Designing a minibinder against ClpS

A methionine exposed on a helix lies at the centre of this site on ClpS, the ATP-dependent Clp protease adapter protein. The starting design is a three-helix minibinder of 81 residues.

Target sequence: MGNNKKDSNSNYPFASPEGEAGVQLVPKLDTPKMYKVILLNDDYTPMDFVVLVLRRFFAKTEEQATEIMLDVHKKGAGVAGVFSLEIAEMKVMQVNQFAQLNQYPLKSTLEEEA

Starting binder: SRAERLRRLDRLIEEQLQWDQTLYLGAIKRGMSPDDAFRSAVAQVREANAAVVDDPEDKELLREAFAVAVPEFREFARRAQ

Backbone model:
Amino acid sequence: MGNNKKDSNSNYPFASPEGEAGVQLVPKLDTPKMYKVILLNDDYTPMDFVVLVLRRFFAKTEEQATEIMLDVHKKGAGVAGVFSLEIAEMKVMQVNQFAQLNQYPLKSTLEEEA
Amino acid sequence: SRAERLRRLDRLIEEQLQWDQTLYLGAIKRGMSPDDAFRSAVAQVREANAAVVDDPEDKELLREAFAVAVPEFREFARRAQ
Repeated sequence: MGNNKKDSNSNYPFASPEGEAGVQLVPKLDTPKMYKVILLNDDYTPMDFVVLVLRRFFAKTEEQATEIMLDVHKKGAGVAGVFSLEIAEMKVMQVNQFAQLNQYPLKSTLEEEA
Repeated sequence: SRAERLRRLDRLIEEQLQWDQTLYLGAIKRGMSPDDAFRSAVAQVREANAAVVDDPEDKELLREAFAVAVPEFREFARRAQ
């Protein structure tokens, strides 16, 4: 296994597991920091569209996507997947752009996984 | 309609520019040079756009938004230096 860079990499913008953007990764032992992509609930995006997003961009089965969609609806937010920083940023971009193209207000964000 | 299309375009321009700036500032904080941070952000937004299109109309709309957003992002990056 490769060794990690120095702990000073934690000087990048921070988010606690419950925070917003400003994320960080684990520094030692070359384990990269991982980030949750979070879908946010709103009153206008159809539930079927959220399922479509989860299937298309997060490789969820219909059943997995439905379970996550229900979490978004019931809890206000749901974890769509966990990725390295660059991939998580790409996923958030894809979701937000796809929603805009379909004229829905659905948003996603990322949060560091502790 | 044409008016509806222009409103969609405006929202897409704003979204792409916000992502350009976010990716740029993040890359700078990670130690990337300004030129590399700029090119990396542009490439990432282009890649994301390619992944989300389903039809030629949406593809053209995203291309138009990209063409407007990149010059504005270039000015942002210049001023941030």

Every structure and binding outcome here is a computed prediction, and none is measured in an assay. Each candidate makes edits to the reference, meaning the best binder so far.

Binder L62, in helix 3, rests against target L101. Is the L62Y candidate expected to bind the target worse?

Prediction: Yes, far worse. No reliable bound arrangement emerges, and the edit is dropped. The tyrosine ring may be too bulky for the space that leucine occupies.

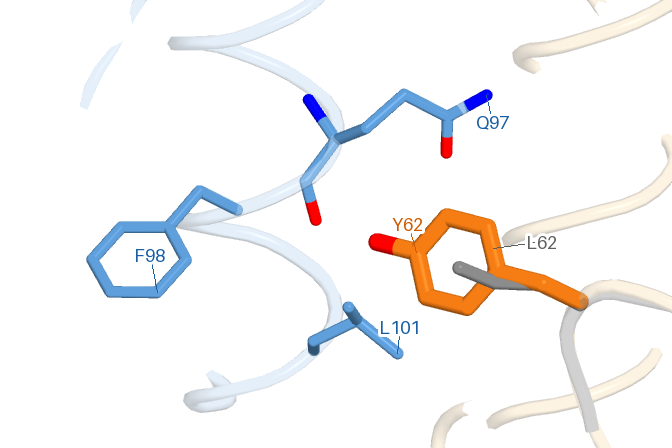
L62Y is overlaid on the reference pose near target Q97, F98 and L101, with the old side chain gray, the new one orange and target residues blue. Dashes in these pictures mark polar contacts in a single prediction; the text follows the consensus of the predictions, so the two can differ.

Binder R11, in helix 1, touches target Q100, and binder E47, in helix 2, touches target M90. Do R11E and E47R together strengthen the binder's predicted hold?

Prediction: No, binding gets much weaker. The binder cannot be placed with confidence, and the reference stays. Both edits reverse a charge, but their effects cannot be separated.

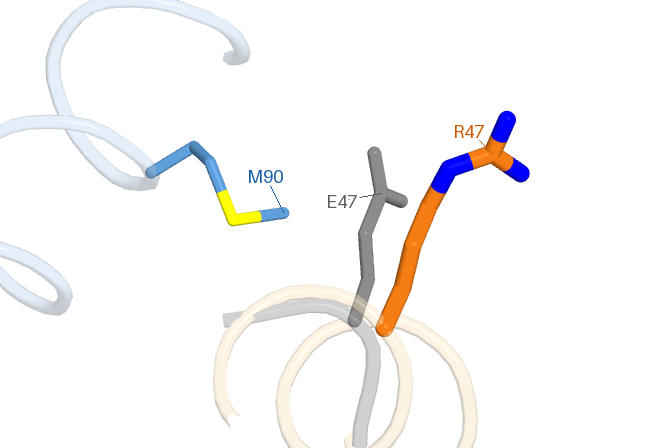
E47R is overlaid on the reference pose beside target M90.

Binder Q44, in helix 2, only grazes target E86, E89, M90 and M93. Binder D20 in helix 1, and P71 and A80 in helix 3, make no lasting target contact. How does a candidate with D20L, Q44R, P71E and A80L look for binding?

Prediction: Promising, as binding improves greatly. All four edits enter the reference. R44 lies against target E86, hydrogen-bonds to its backbone and forms a salt bridge with target E89, while the other three positions stay out of the interface. A long, positive side chain plausibly suits this acidic patch, though Q44R is not tested alone.

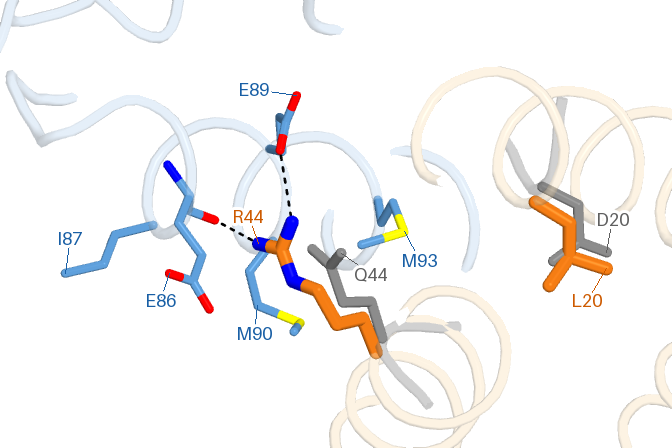
Q44R and D20L are shown with target E86, E89, M90 and M93.

Binder L23, in helix 1, sits against target E89 and M93. Fainter contacts link binder R11 to target Q100, binder loop residue V53 to target R56 and L101, and binder L62 to target Q97 and L101. Would a candidate with R11K, L23Y, V53Y and L62Y bind better or worse than the reference?

Prediction: Far worse than the reference. It has no dependable pose and is set aside. L62Y is already unfavorable alone, so the other edits are hard to judge.

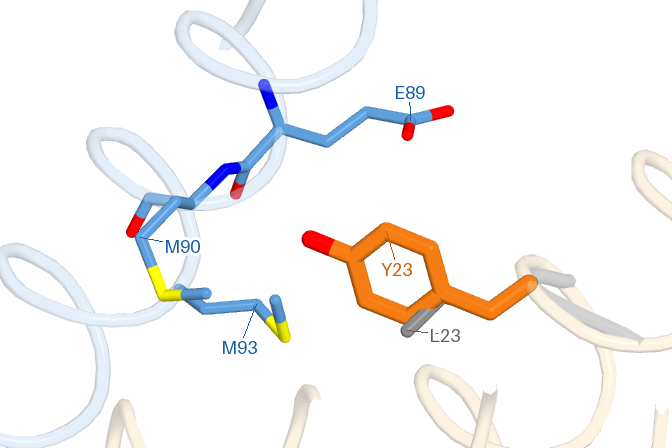
L23Y is overlaid on the reference pose near target E89, M90 and M93.

In helix 1, binder R8 hydrogen-bonds to the backbone of target L101 and touches Q103, while binder L12 meets target Q100 and L101. In helix 2, binder A51 touches target Q94 and uses its backbone to hydrogen-bond to target R56. Binder V52 nestles among target F57, Q94, Q97, F98 and L101. Say we introduce R8Y, L12N, A51G and V52L. Gain, loss, or no real change in binding?

Prediction: A large loss, so none is kept. N12 gains a hydrogen bond to target Q97, and the L52 backbone gains one to target R56. However, binder positions 8, 12, 52 and 58 all let go of target L101, and position 52 also loses target F98. Uncovering this hydrophobic patch probably costs more than the new bonds return.

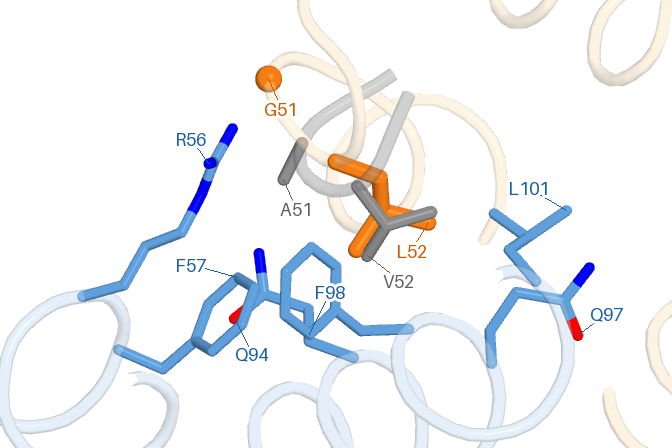
V52L and A51G are shown with target R56, F57, Q94, F98 and L101.

Binder N49, in helix 2, brushes target Q97, and binder L62 brushes target Q97 and L101. Would N49E with L62Q disrupt binding?

Prediction: Yes, severely, and the reference stands. E49 hydrogen-bonds to target Q97, and Q62 remains at the fringe. Meanwhile binder V52 loses target F57 and L101, and binder A51 loses target Q94. Again, added polar contacts seem a poor trade for hydrophobic packing.

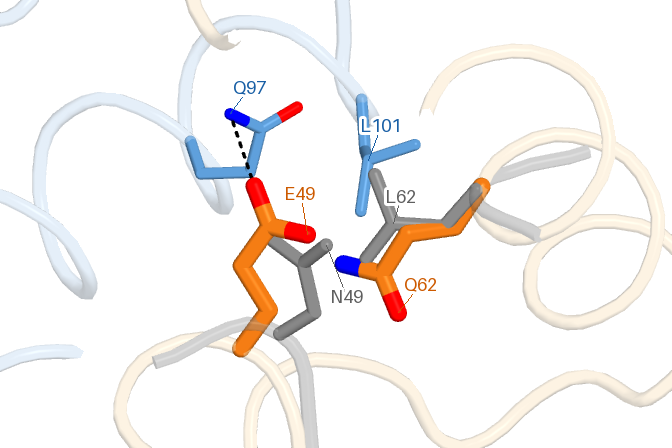
L62Q and N49E are shown near target Q97 and L101, with the old binder overlaid on the new pose.

Binder R8 engages target L101 and Q103, binder L23 covers target E89 and M93, and binder R11 and L62 only skim the surface. Is a candidate with R8Y, R11N, L23N and L62Q expected to bind worse?

Prediction: Yes, much worse, and it is dropped. Making two leucines polar may remove useful packing, but without a trustworthy pose no contacts can show the cause.

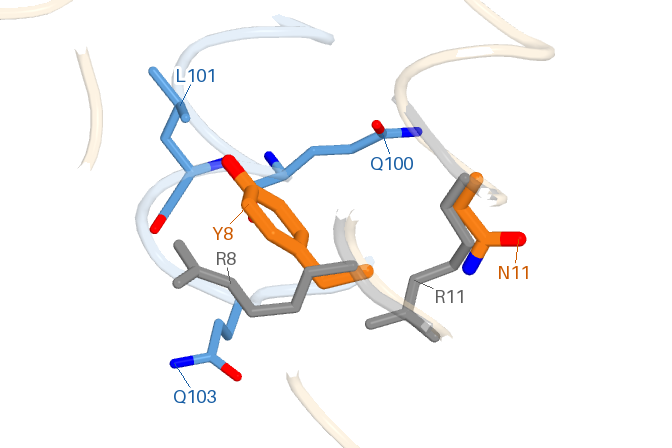
R8Y and R11N are overlaid on the reference pose near target Q100, L101 and Q103.

Binder W19, in helix 1, leans on target V92 and M93. Does W19N strengthen the modelled hold on the target?

Prediction: Yes, it strengthens binding, and the edit is carried forward. N19 keeps target M93 but gives up V92. Elsewhere, binder E15 now packs against target Q100, and binder R30 against target L85. Removing the bulky ring may let helix 1 settle more closely along its length.

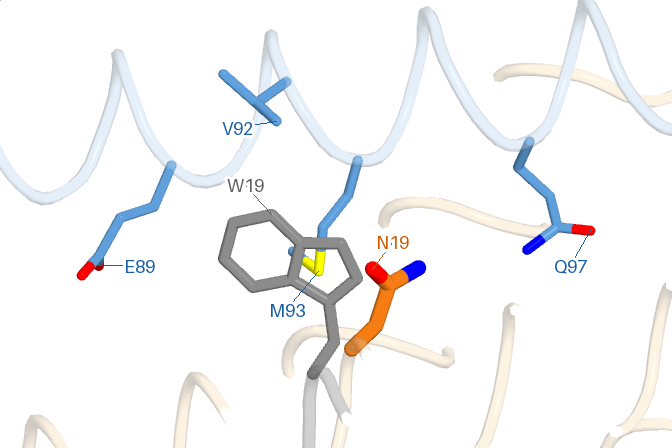
W19N is shown with target E89, V92, M93 and Q97.

Binder R8 bonds to the backbone of target L101, and binder R44 engages target E86 and E89. Binder A51 meets target R56 and Q94, and binder D54, in a loop, forms a salt bridge with that same R56. How do R8Y, R44K, A51I and D54T look for binding?

Prediction: Poor, as binding deteriorates sharply. No convincing complex forms, and the reference is retained. The edits put several polar links at risk together, and isoleucine may crowd position 51.

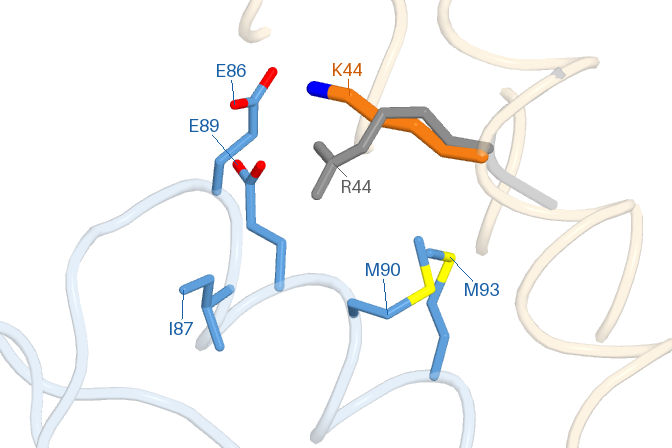
R44K is overlaid on the reference pose near target E86, E89 and M90.

Binder E15, in helix 1, touches target Q100 and forms a salt bridge with target K107, while binder D54 pairs with target R56. Would a candidate with E15S and D54E bind better or worse than the reference?

Prediction: Worse than the reference, so neither edit stays. E54 preserves the salt bridge, whereas S15 loses target K107 and scarcely reaches target Q97 and Q100. Serine may be too short to cover this surface, although D54E could also contribute.

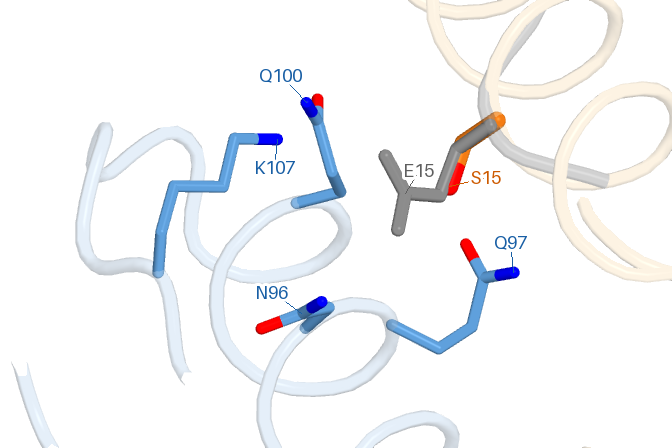
E15S is shown with target N96, Q97, Q100 and K107.

Binder E15 still contacts target Q100 and K107, and its neighbor, binder Q16, just reaches target Q97. Say we build in E15L and Q16N. Gain, loss, or no real change in binding?

Prediction: Gain, and both edits join the reference. L15 lies across target N96, Q97 and Q100, and N16 hydrogen-bonds to target Q97. Binder R11 and N49 also settle onto the target, though binder V52 loses target L101. The broader packing and new bond together appear to outweigh the lost salt bridge.

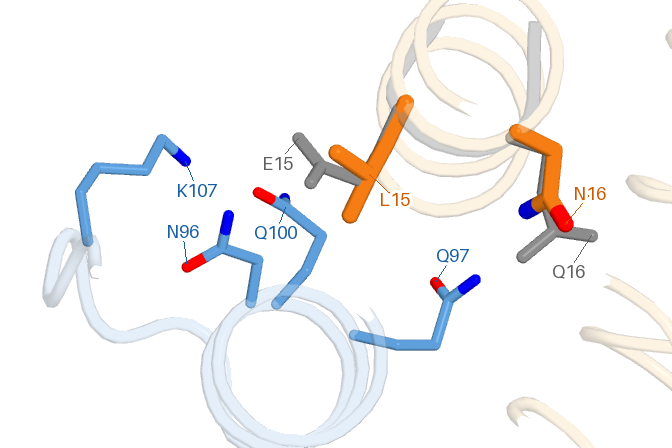
E15L and Q16N are shown with target N96, Q97, Q100 and K107.

Binder R30, in helix 1, touches target L85. In helix 2, binder R44 holds target E86 and E89, while binder E47 and A48 meet target M90 and M93, respectively. Would R30W, R44H, E47W and A48M disrupt binding?

Prediction: Yes, badly, and all are discarded. The binder shifts, with W30 on target Y12 and L25, H44 on target F14, and W47 and M48 against the target's methionines. These new contacts apparently cannot make up for the lost links to the acidic patch.

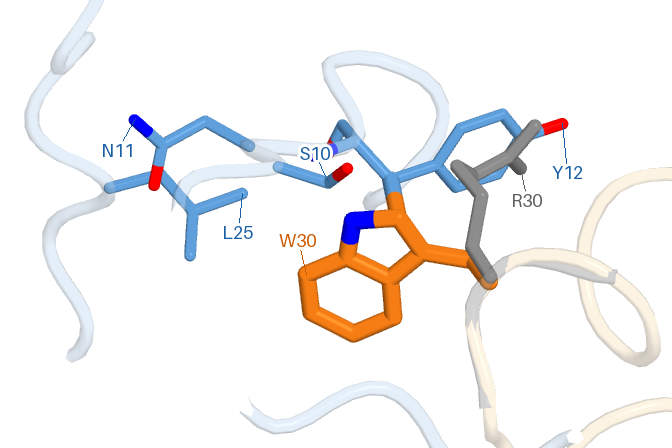
R30W is shown near target Y12 and L25, with the old binder overlaid on the new pose.

Binder R8, R11 and L12 together cover target Q100, L101 and Q103, and binder A48 rests on target M93. Is a candidate with R8F, R11I, L12V and A48M expected to bind worse?

Prediction: Yes, far worse, leaving the reference in place. Phenylalanine cannot supply arginine's side-chain hydrogen bond, but the pose is too uncertain to trace the loss to any one edit.

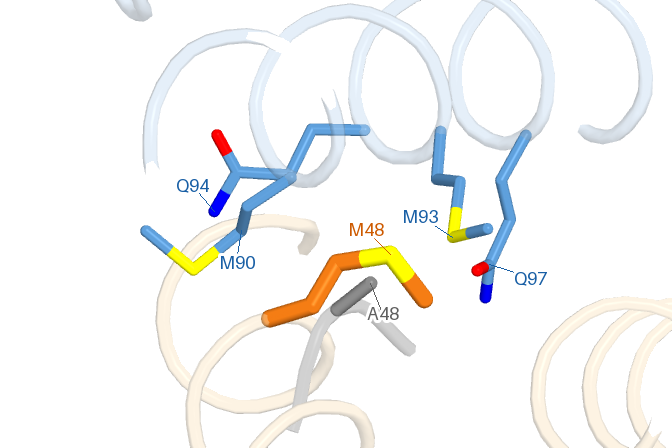
A48M is shown with target M90, M93, Q94 and Q97.

Binder N16 hydrogen-bonds to target Q97, and binder R44 links to target E86 and E89. Do N16V and R44V strengthen the predicted grip?

Prediction: No, binding gets much weaker, and neither is kept. V16 hardly reaches target Q97, and V44 only skims target M90 and M93. Valine is short and nonpolar, so the missing hydrogen bonds and salt bridge are the likely cause.

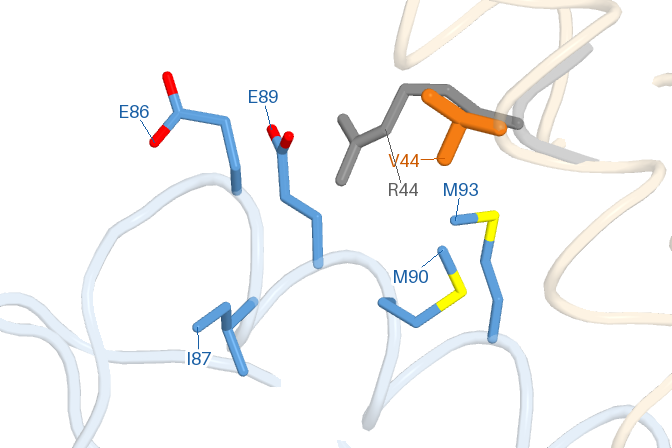
R44V is shown with target E86, E89, M90 and M93.

Binder A48 presents a single methyl group to target M93. How does A48M alone look for binding?

Prediction: Poor, with a steep decline, so alanine stays. M48 reaches target M90, M93 and Q94, but binder R44 loses its hold on target E86 and binder L23 comes off target E89. The longer side chain may act as a wedge, which could also help explain both earlier candidates containing it.

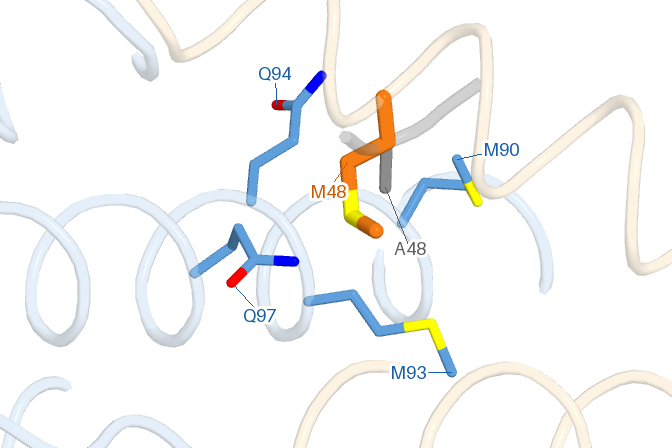
A48M is shown among target M90, M93, Q94 and Q97.

Binder L15 covers target N96, Q97 and Q100, and binder L23 covers target E89 and M93. Binder V52 fits among target F57, Q94, Q97 and F98, and binder L62 meets target Q97 and L101. Would a candidate with L15V, L23R, V52I and L62F bind better or worse than the reference?

Prediction: Far worse than the reference. No clear pose is found, and the edits are dropped. Reshaping four aliphatic contacts at once may spoil the fit, and the ring at position 62 recalls L62Y.

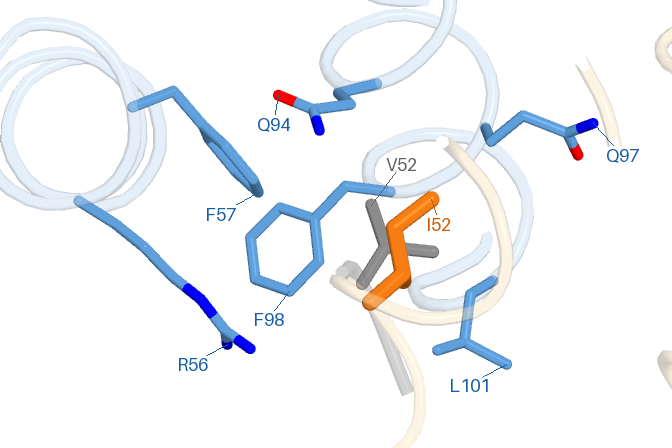
V52I is overlaid on the reference pose near target F57, Q94, Q97 and F98.

The best design overall carries E15L, Q16N, W19N, D20L, Q44R, P71E and A80L. It is predicted to bind far better than the start, with a confidently modelled interface.

Final binder: SRAERLRRLDRLIELNLQNLQTLYLGAIKRGMSPDDAFRSAVARVREANAAVVDDPEDKELLREAFAVAVEEFREFARRLQ

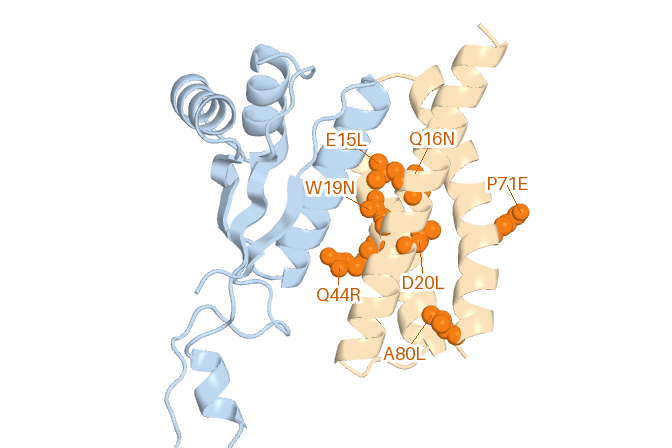
The whole final complex shows the target in pale blue and the binder in pale orange, with side chains that differ from the start as orange spheres.

The predictions favor a binder with complementary charges at the edges of the site: arginine at position 44 for target E86 and E89, and an acidic residue at 54 for target R56. In the middle, they favor modest side chains facing target M93, with asparagine over tryptophan at binder position 19 and alanine over methionine at 48. Leucine at 15 paired with asparagine at 16 suits the surface around target Q97. The favored binder also keeps V52 against target F57 and F98, L23 against target E89 and M93, and its own R8, L12 and L62 around target L101.

Single edits argue most directly against bulk at binder positions 19, 48 and 62. The other preferences rest on combined edits and are less certain, but the predictions disfavor replacing binder R8 or R44, shrinking position 15 to serine, and trading hydrophobic packing near target L101 for extra hydrogen bonds.